# Tuning a nanobody against a MaoC-like domain

The target is a MaoC-like domain-containing protein from Actinomycetes.

Target sequence: MTHAPPERLERTHAATLRTLVQYAGASGDFYEMHYDLPFARERGHAELSVHGLLKAAWLGQLVDEWFAGRGRVASFEVSYRGMDFRDQPVTCGGEVTRREGSIVELALWTKNADGDTTTTGAAVIELDDPSGSDG

The site combines helical residues (Y23, G25–S27, L53 and A56), a strand running from R72 to Y80, and the loop residues G28, G69, R70 and D128. The binder is a nanobody, numbered sequentially rather than by an antibody scheme.

Starting sequence: EVQLVESGGGLVQPGGSLRLSCTTSTSLLRIAFAGWYRQAPGKQRELVASIAQGGGTNYADSMKGRFTISRDNARNTVFLEMNNLTTEDTAVYYCNAFVQLSSTKFRMYWGQGTQVTVSS

A model of the two together, with the target as the first chain:
Amino acid sequence: MTHAPPERLERTHAATLRTLVQYAGASGDFYEMHYDLPFARERGHAELSVHGLLKAAWLGQLVDEWFAGRGRVASFEVSYRGMDFRDQPVTCGGEVTRREGSIVELALWTKNADGDTTTTGAAVIELDDPSGSDG
Amino acid sequence: EVQLVESGGGLVQPGGSLRLSCTTSTSLLRIAFAGWYRQAPGKQRELVASIAQGGGTNYADSMKGRFTISRDNARNTVFLEMNNLTTEDTAVYYCNAFVQLSSTKFRMYWGQGTQVTVSS
Repeated sequence: MTHAPPERLERTHAATLRTLVQYAGASGDFYEMHYDLPFARERGHAELSVHGLLKAAWLGQLVDEWFAGRGRVASFEVSYRGMDFRDQPVTCGGEVTRREGSIVELALWTKNADGDTTTTGAAVIELDDPSGSDG
Repeated sequence: EVQLVESGGGLVQPGGSLRLSCTTSTSLLRIAFAGWYRQAPGKQRELVASIAQGGGTNYADSMKGRFTISRDNARNTVFLEMNNLTTEDTAVYYCNAFVQLSSTKFRMYWGQGTQVTVSS
């Protein structure tokens, strides 16, 4: 019987070229850094960059999985700190920083393959059942 | 501070239609994603539809074909057209937006909600 969500969760993603093309179409963000390799190389990068908003979506997925069926995301924010690149792993993680009644506060991050933080974020979850009854 | 104001809710008969509006206090060009969620009494809040700045839409499976999300940049408004309503569509409907605050920072905002009641 599972009583509470874990204090920490991580998931790894890697965006392929197909991923980036699909995301450009869905979001309308057609900046060439995300799909045009010669363009990226002219600007000093060996590889296509991952959309910041795609990384935010991956963090949203993490939070949704973490608290599925237990609450709702009351607030969510992200700040981009660095680039991530096609076909390189991006570790999306989060940890509980505070619990009070029905409120759970999370710190969120993405990290590149070298362990550098490339995105920071925060979320607040409002639990459906603050008493912690058999849920 | 970004504000989202929903309107267009009310009482409608089964089979009827409503159009919900979410007017934002900021340009829709700053909104990466906007959407509609709903929460029926005793149930969890669930996604109904979302729309990206570039126009891509996403719908919950149960809403496909009946509901349409759209945006009007000139009026800073996101719409939800709801057709063929049933009593199961009775809920509070909430506008949601993921807004660019700076070149590197995005934040999610919620409206206060508008009641939709489908009843004969």

None of these nanobodies has been made or assayed, so every structure and outcome is a prediction. Each design mutates the reference, meaning the best nanobody so far. Mutations always refer to the binder.

## Design 1: A32W + F33I + F98Y

In CDR1, A32 rests against target L53 and F33 grazes target Y23. In CDR3, F98 packs against the target's L53, A56 and F76.

The trio is predicted to destabilize the complex greatly, and no reliable binding geometry emerges. A bulky tryptophan or an added hydroxyl may crowd this hydrophobic patch, but the effects can't be separated.

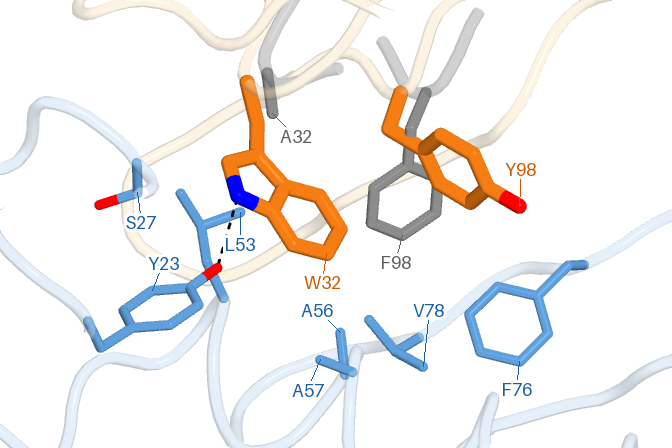
A32W and F98Y near target L53, A56 and F76, with old side chains gray, new ones orange and target residues blue, as in all close-ups. Dashes in these pictures mark polar contacts in a single prediction; the discussion ignores those that don't recur across predictions.

## Design 2: Q53K

The binder's Q53, in CDR2, only brushes target S27.

Predicted stability is essentially unchanged, so the starting design remains the reference. Lysine makes the same faint contact, suggesting this side chain contributes little. Elsewhere, binder F33 settles against target S27, and binder W110 trades a hydrogen bond to target A74 for packing.

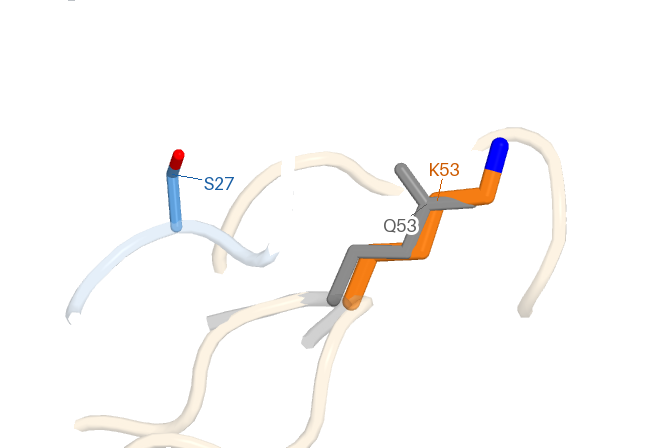
Q53K beside target S27.

## Design 3: A32P + F98L + R107I

A32 and F98 share target L53, while R107 in CDR3 forms a salt bridge with target E77.

Together, the mutations are predicted to destabilize the complex severely, leaving its arrangement uncertain. Isoleucine cannot form a salt bridge, leucine offers less surface than phenylalanine, and proline constrains the backbone. Any of these could be responsible.

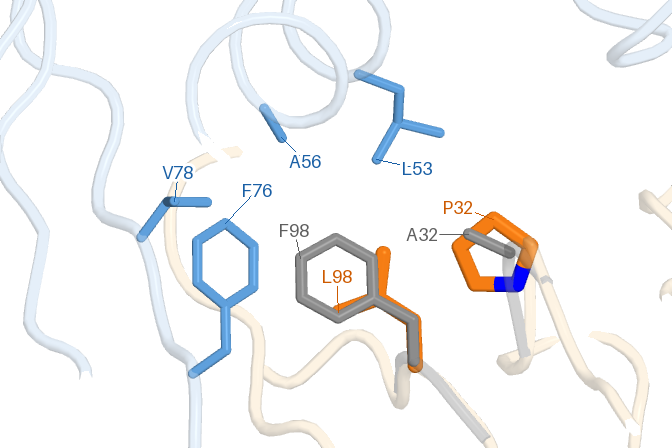
F98L and A32P, overlaid on the reference pose, with target L53, A56 and F76.

## Design 4: A52M + Q53K + K105R

In CDR2, A52 packs against target S27 and Q53 skims it. K105, in CDR3, lightly touches target E77, V78 and S79.

This combination is predicted to stabilize the complex and becomes the reference. M52 reaches the target's Y23 and A26 as well as S27, while K53 and R105 make only glancing contacts. Methionine's longer, flexible side chain is the likeliest contributor, since Q53K alone changed little, but K105R may also help.

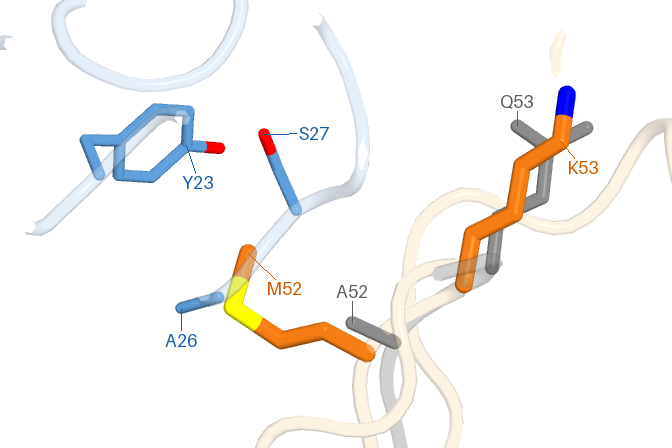
A52M and Q53K with target Y23, A26 and S27.

## Design 5: G55N + G56S + F98L

CDR2's G55 lies at the edge of target A26, and G56 shares a backbone hydrogen bond with that residue. F98 covers the hydrophobic patch around target L53.

The prediction is a strongly destabilized complex with no dependable pose. Replacing two glycines may strain the loop, and leucine may fill the patch poorly.

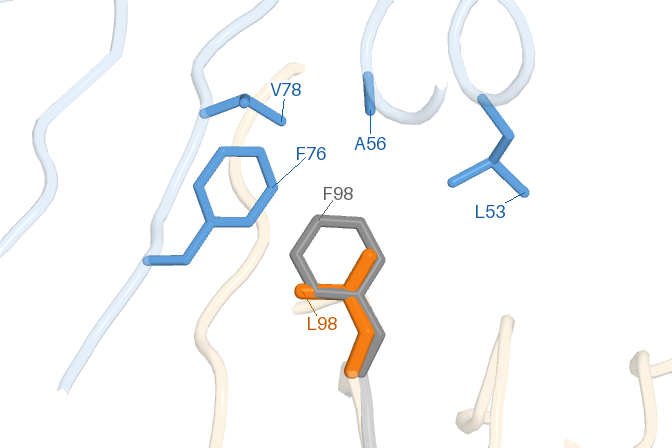
F98L, overlaid on the reference pose, with target L53, A56 and F76.

## Design 6: G54L + T104S + F106M

All three original residues make backbone hydrogen bonds to the target: G54 with S27, T104 with Y80, and F106 with V78. The F106 ring also contacts target L53, V78 and Y80.

These changes are predicted to destabilize the complex sharply, and the nanobody can't be placed reliably. One possibility is that leucine doesn't fit where glycine brings CDR2 so close to the target.

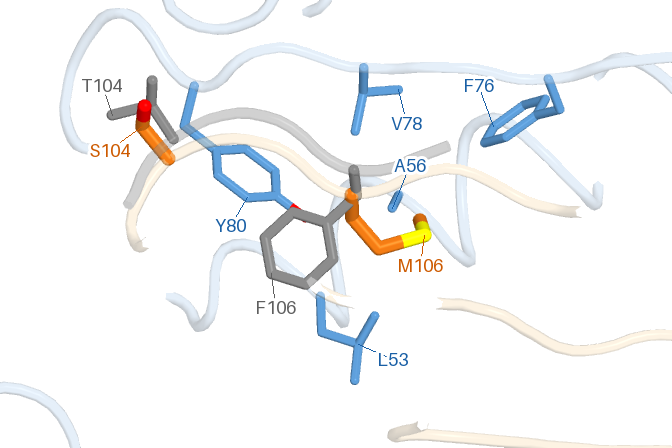
F106M and T104S near target L53, V78 and Y80.

## Design 7: F106R

F106 bonds to target V78 through its backbone and lays its ring against target L53, V78 and Y80.

This single mutation is predicted to destabilize the complex greatly. Arginine retains the backbone bond and the Y80 contact, and adds a hydrogen bond to Y80, but stops packing against L53 and V78. A long, charged side chain may be costly beside these hydrophobic residues.

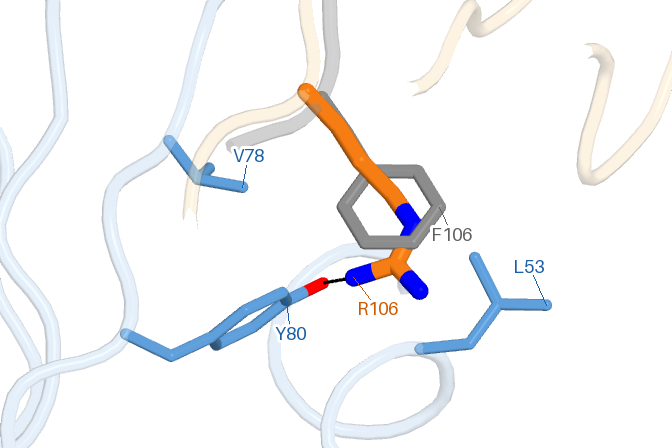
F106R with target L53, V78 and Y80.

## Design 8: K53R + F98N + T104L

K53 hardly contacts target S27, F98 sits on the hydrophobic patch, and T104 pairs with the backbone of target Y80.

Heavy destabilization is predicted, with no trustworthy structure. Placing polar asparagine against target L53 and F76 is a plausible cause, though the other mutations may contribute.

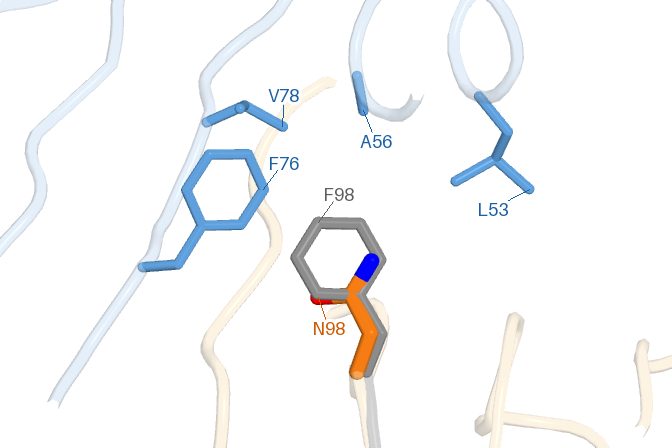
F98N, overlaid on the reference pose, with target L53, A56 and F76.

## Design 9: K53R + G54D + R105D

K53 brushes target S27, G54 hydrogen-bonds to its backbone, and R105 grazes target V78 and S79.

The set is predicted to destabilize the complex markedly, and the binding mode becomes unclear. Aspartate could crowd the backbone contact at position 54, or be repelled by target E77 at position 105.

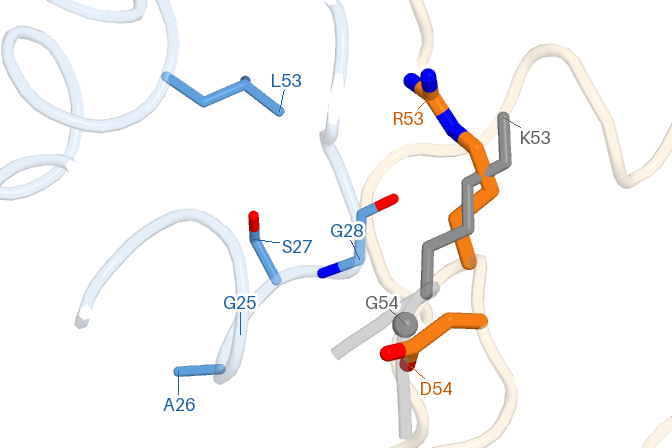
G54D and K53R near target A26, S27 and G28.

## Design 10: F98A + F106G + R107H

F98 and F106 flank target L53 with their rings, and R107 pairs with target E77.

The complex is predicted to be far less stable, with no convincing placement. These changes remove two rings and a dependable positive charge at once, so the cost can't be assigned to one position.

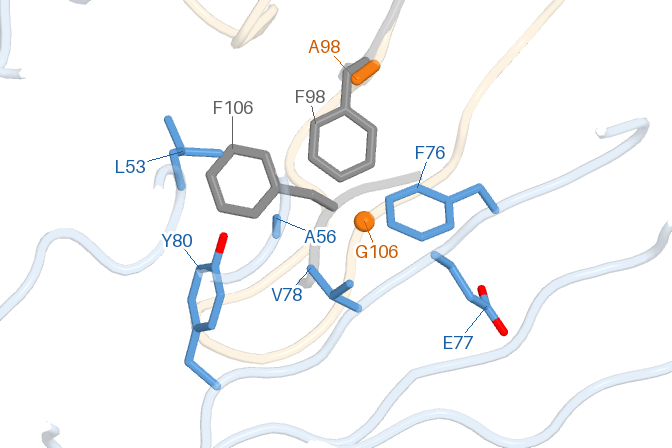
F106G and F98A, overlaid on the reference pose, with target L53, F76, V78 and Y80.

## Design 11: G56L + R105G + R107L

G56 bonds to the backbone of target A26. Along the target strand, R105 skims V78 and S79, and R107 forms its salt bridge to E77.

Swapping all three is predicted to destabilize the complex substantially and leaves the interface unresolved. Losing both arginines near the acidic E77 probably hurts, and leucine may be too large at position 56.

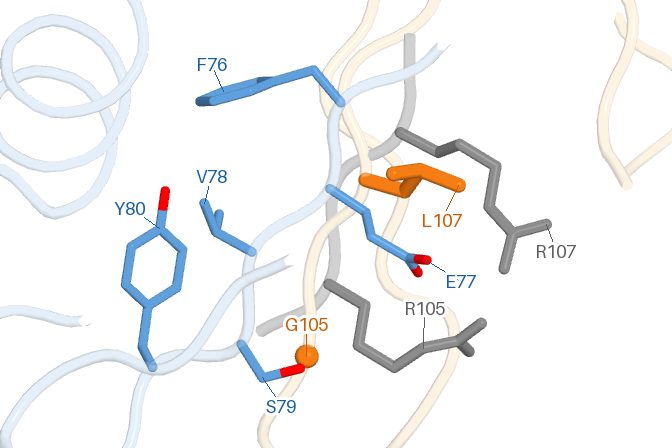
R107L and R105G with target E77, V78 and S79.

## Design 12: G56A + F98P + T104A

G56 and T104 make backbone bonds to target A26 and Y80 respectively, while F98 packs into the hydrophobic patch.

The modelled complex is severely destabilized and has no settled geometry. Proline is a reasonable suspect, because it removes the aromatic ring and could distort the base of CDR3.

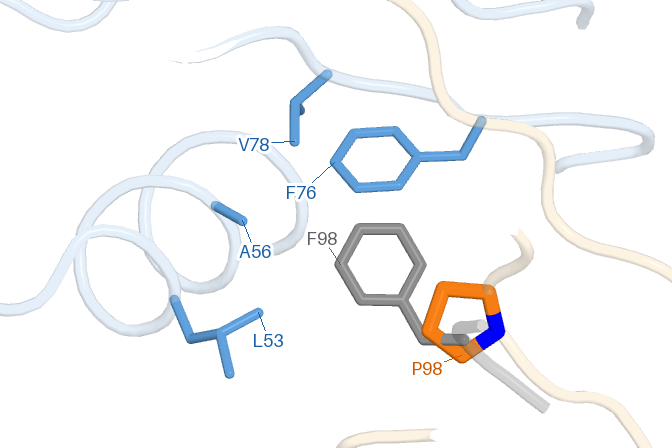
F98P, overlaid on the reference pose, with target L53, A56 and F76.

## Design 13: F106S

Here again, F106 starts with its ring against target L53, V78 and Y80 and its backbone bonded to V78.

Serine is predicted to stabilize the complex, and this design takes over as the reference. S106 keeps the backbone bond, and both packs against Y80 and hydrogen-bonds to it. Binder G54 also gains a backbone bond to target A26.

Arginine made the same kinds of contact at position 106 with the opposite outcome, so those contacts don't explain the gain. Perhaps small, neutral serine bonds to Y80 without the cost of fitting in a long, charged side chain.

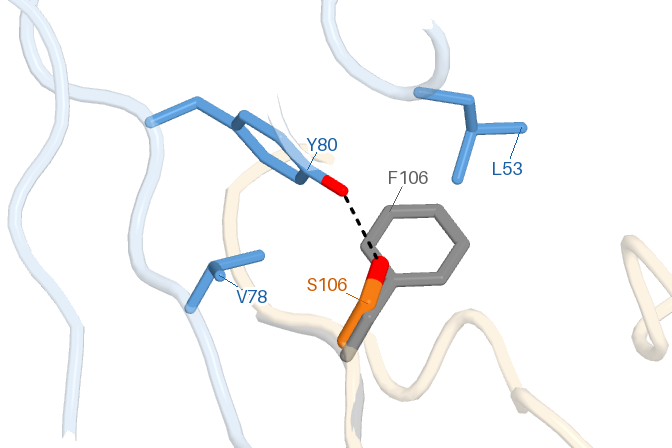
F106S with target L53, V78 and Y80.

## Design 14: F33T + G56A + Q100E

In the current reference, F33 has no consistent target contact, G56 grazes target A26, and Q100 in CDR3 just reaches target L53.

These mutations are predicted to stabilize the complex, and all three are carried forward. Binder A56 now packs against target A26 and E100 against target L53, while T33 still has no steady partner. The added packing may explain the improvement, though no mutation is isolated. G56A also appeared in design 12, which shifts suspicion there toward its companions.

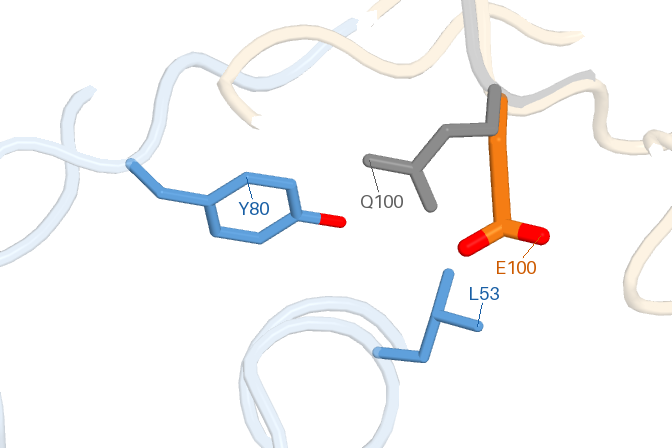
Q100E with target L53 and Y80.

## Design 15: G54L + A56V + S106K

G54 makes backbone bonds to target A26 and S27, binder A56 rests on target A26, and S106 bonds to target V78 and Y80.

Enlarging all three is predicted to destabilize the complex drastically, leaving no credible pose. Lysine may repeat arginine's problem at position 106, and the branched side chains may crowd CDR2.

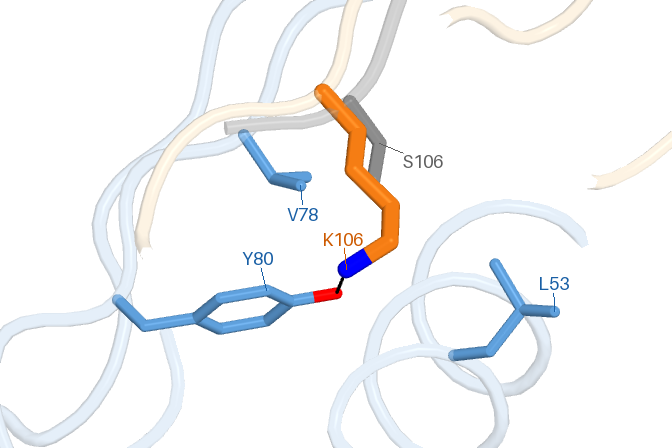
S106K with target L53, V78 and Y80.

## Design 16: A32E

A32 presents its methyl group to target L53.

Glutamate is predicted to destabilize the complex and is not kept. E32 still touches L53 and also reaches target S27, but forms no salt bridge. Burying an unpaired charge beside leucine may outweigh the extra contact.

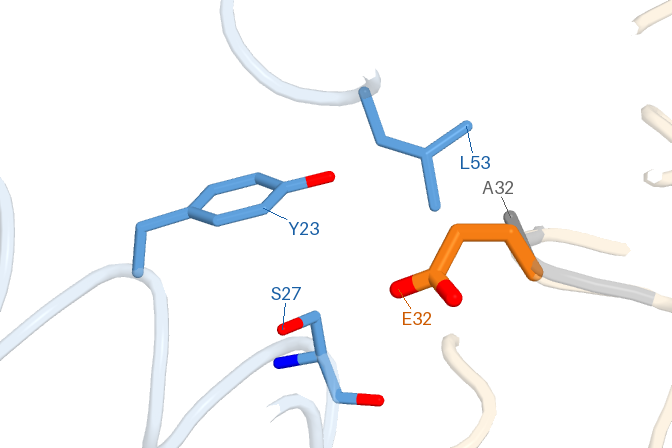
A32E with target Y23, S27 and L53.

## What this target wants

The best nanobody is design 14, which carries F33T + A52M + Q53K + G56A + Q100E + K105R + F106S. Its complex is confidently modelled and predicted to be much more stable than the starting one.

Final sequence: EVQLVESGGGLVQPGGSLRLSCTTSTSLLRIATAGWYRQAPGKQRELVASIMKGGATNYADSMKGRFTISRDNARNTVFLEMNNLTTEDTAVYYCNAFVELSSTRSRMYWGQGTQVTVSS

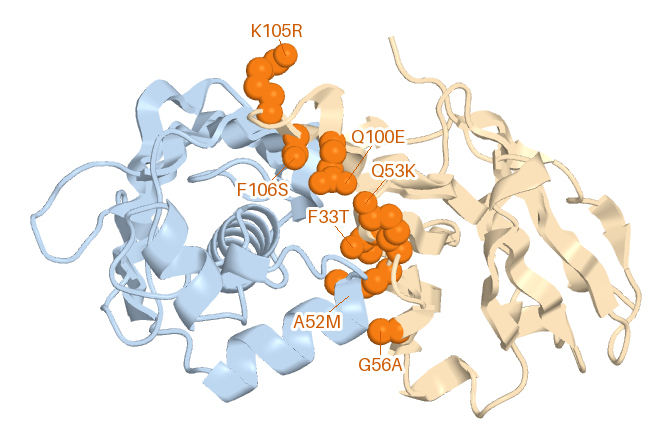
The final complex, with the target pale blue, the binder pale orange and mutated side chains as orange spheres.

The predictions favor a CDR3 that runs along the target strand, with binder T104, S106 and M108 bonding to the backbones of target Y80, V78 and F76. Position 106 does best with small, polar serine. Positive charge seems to suit target E77, which forms salt bridges with both R105 and R107 in the final model. The framework adds hydrogen bonds, from Q44 to target G69 and D128 and from W110 to target V73.

Around target L53, the models favor small, nonpolar A32 and aromatic F98. Every design replacing F98 fares far worse, though always alongside other mutations. Against target Y23, A26 and S27, the favored CDR2 has a long hydrophobic methionine at 52, glycine at 54 and alanine at 56.

The predictions argue against a long, positively charged side chain at 106 and an acidic one at 32. With less certainty, since the evidence comes from combined mutations, they also discourage adding a side chain at 54, going larger than alanine at 56, or giving up R107.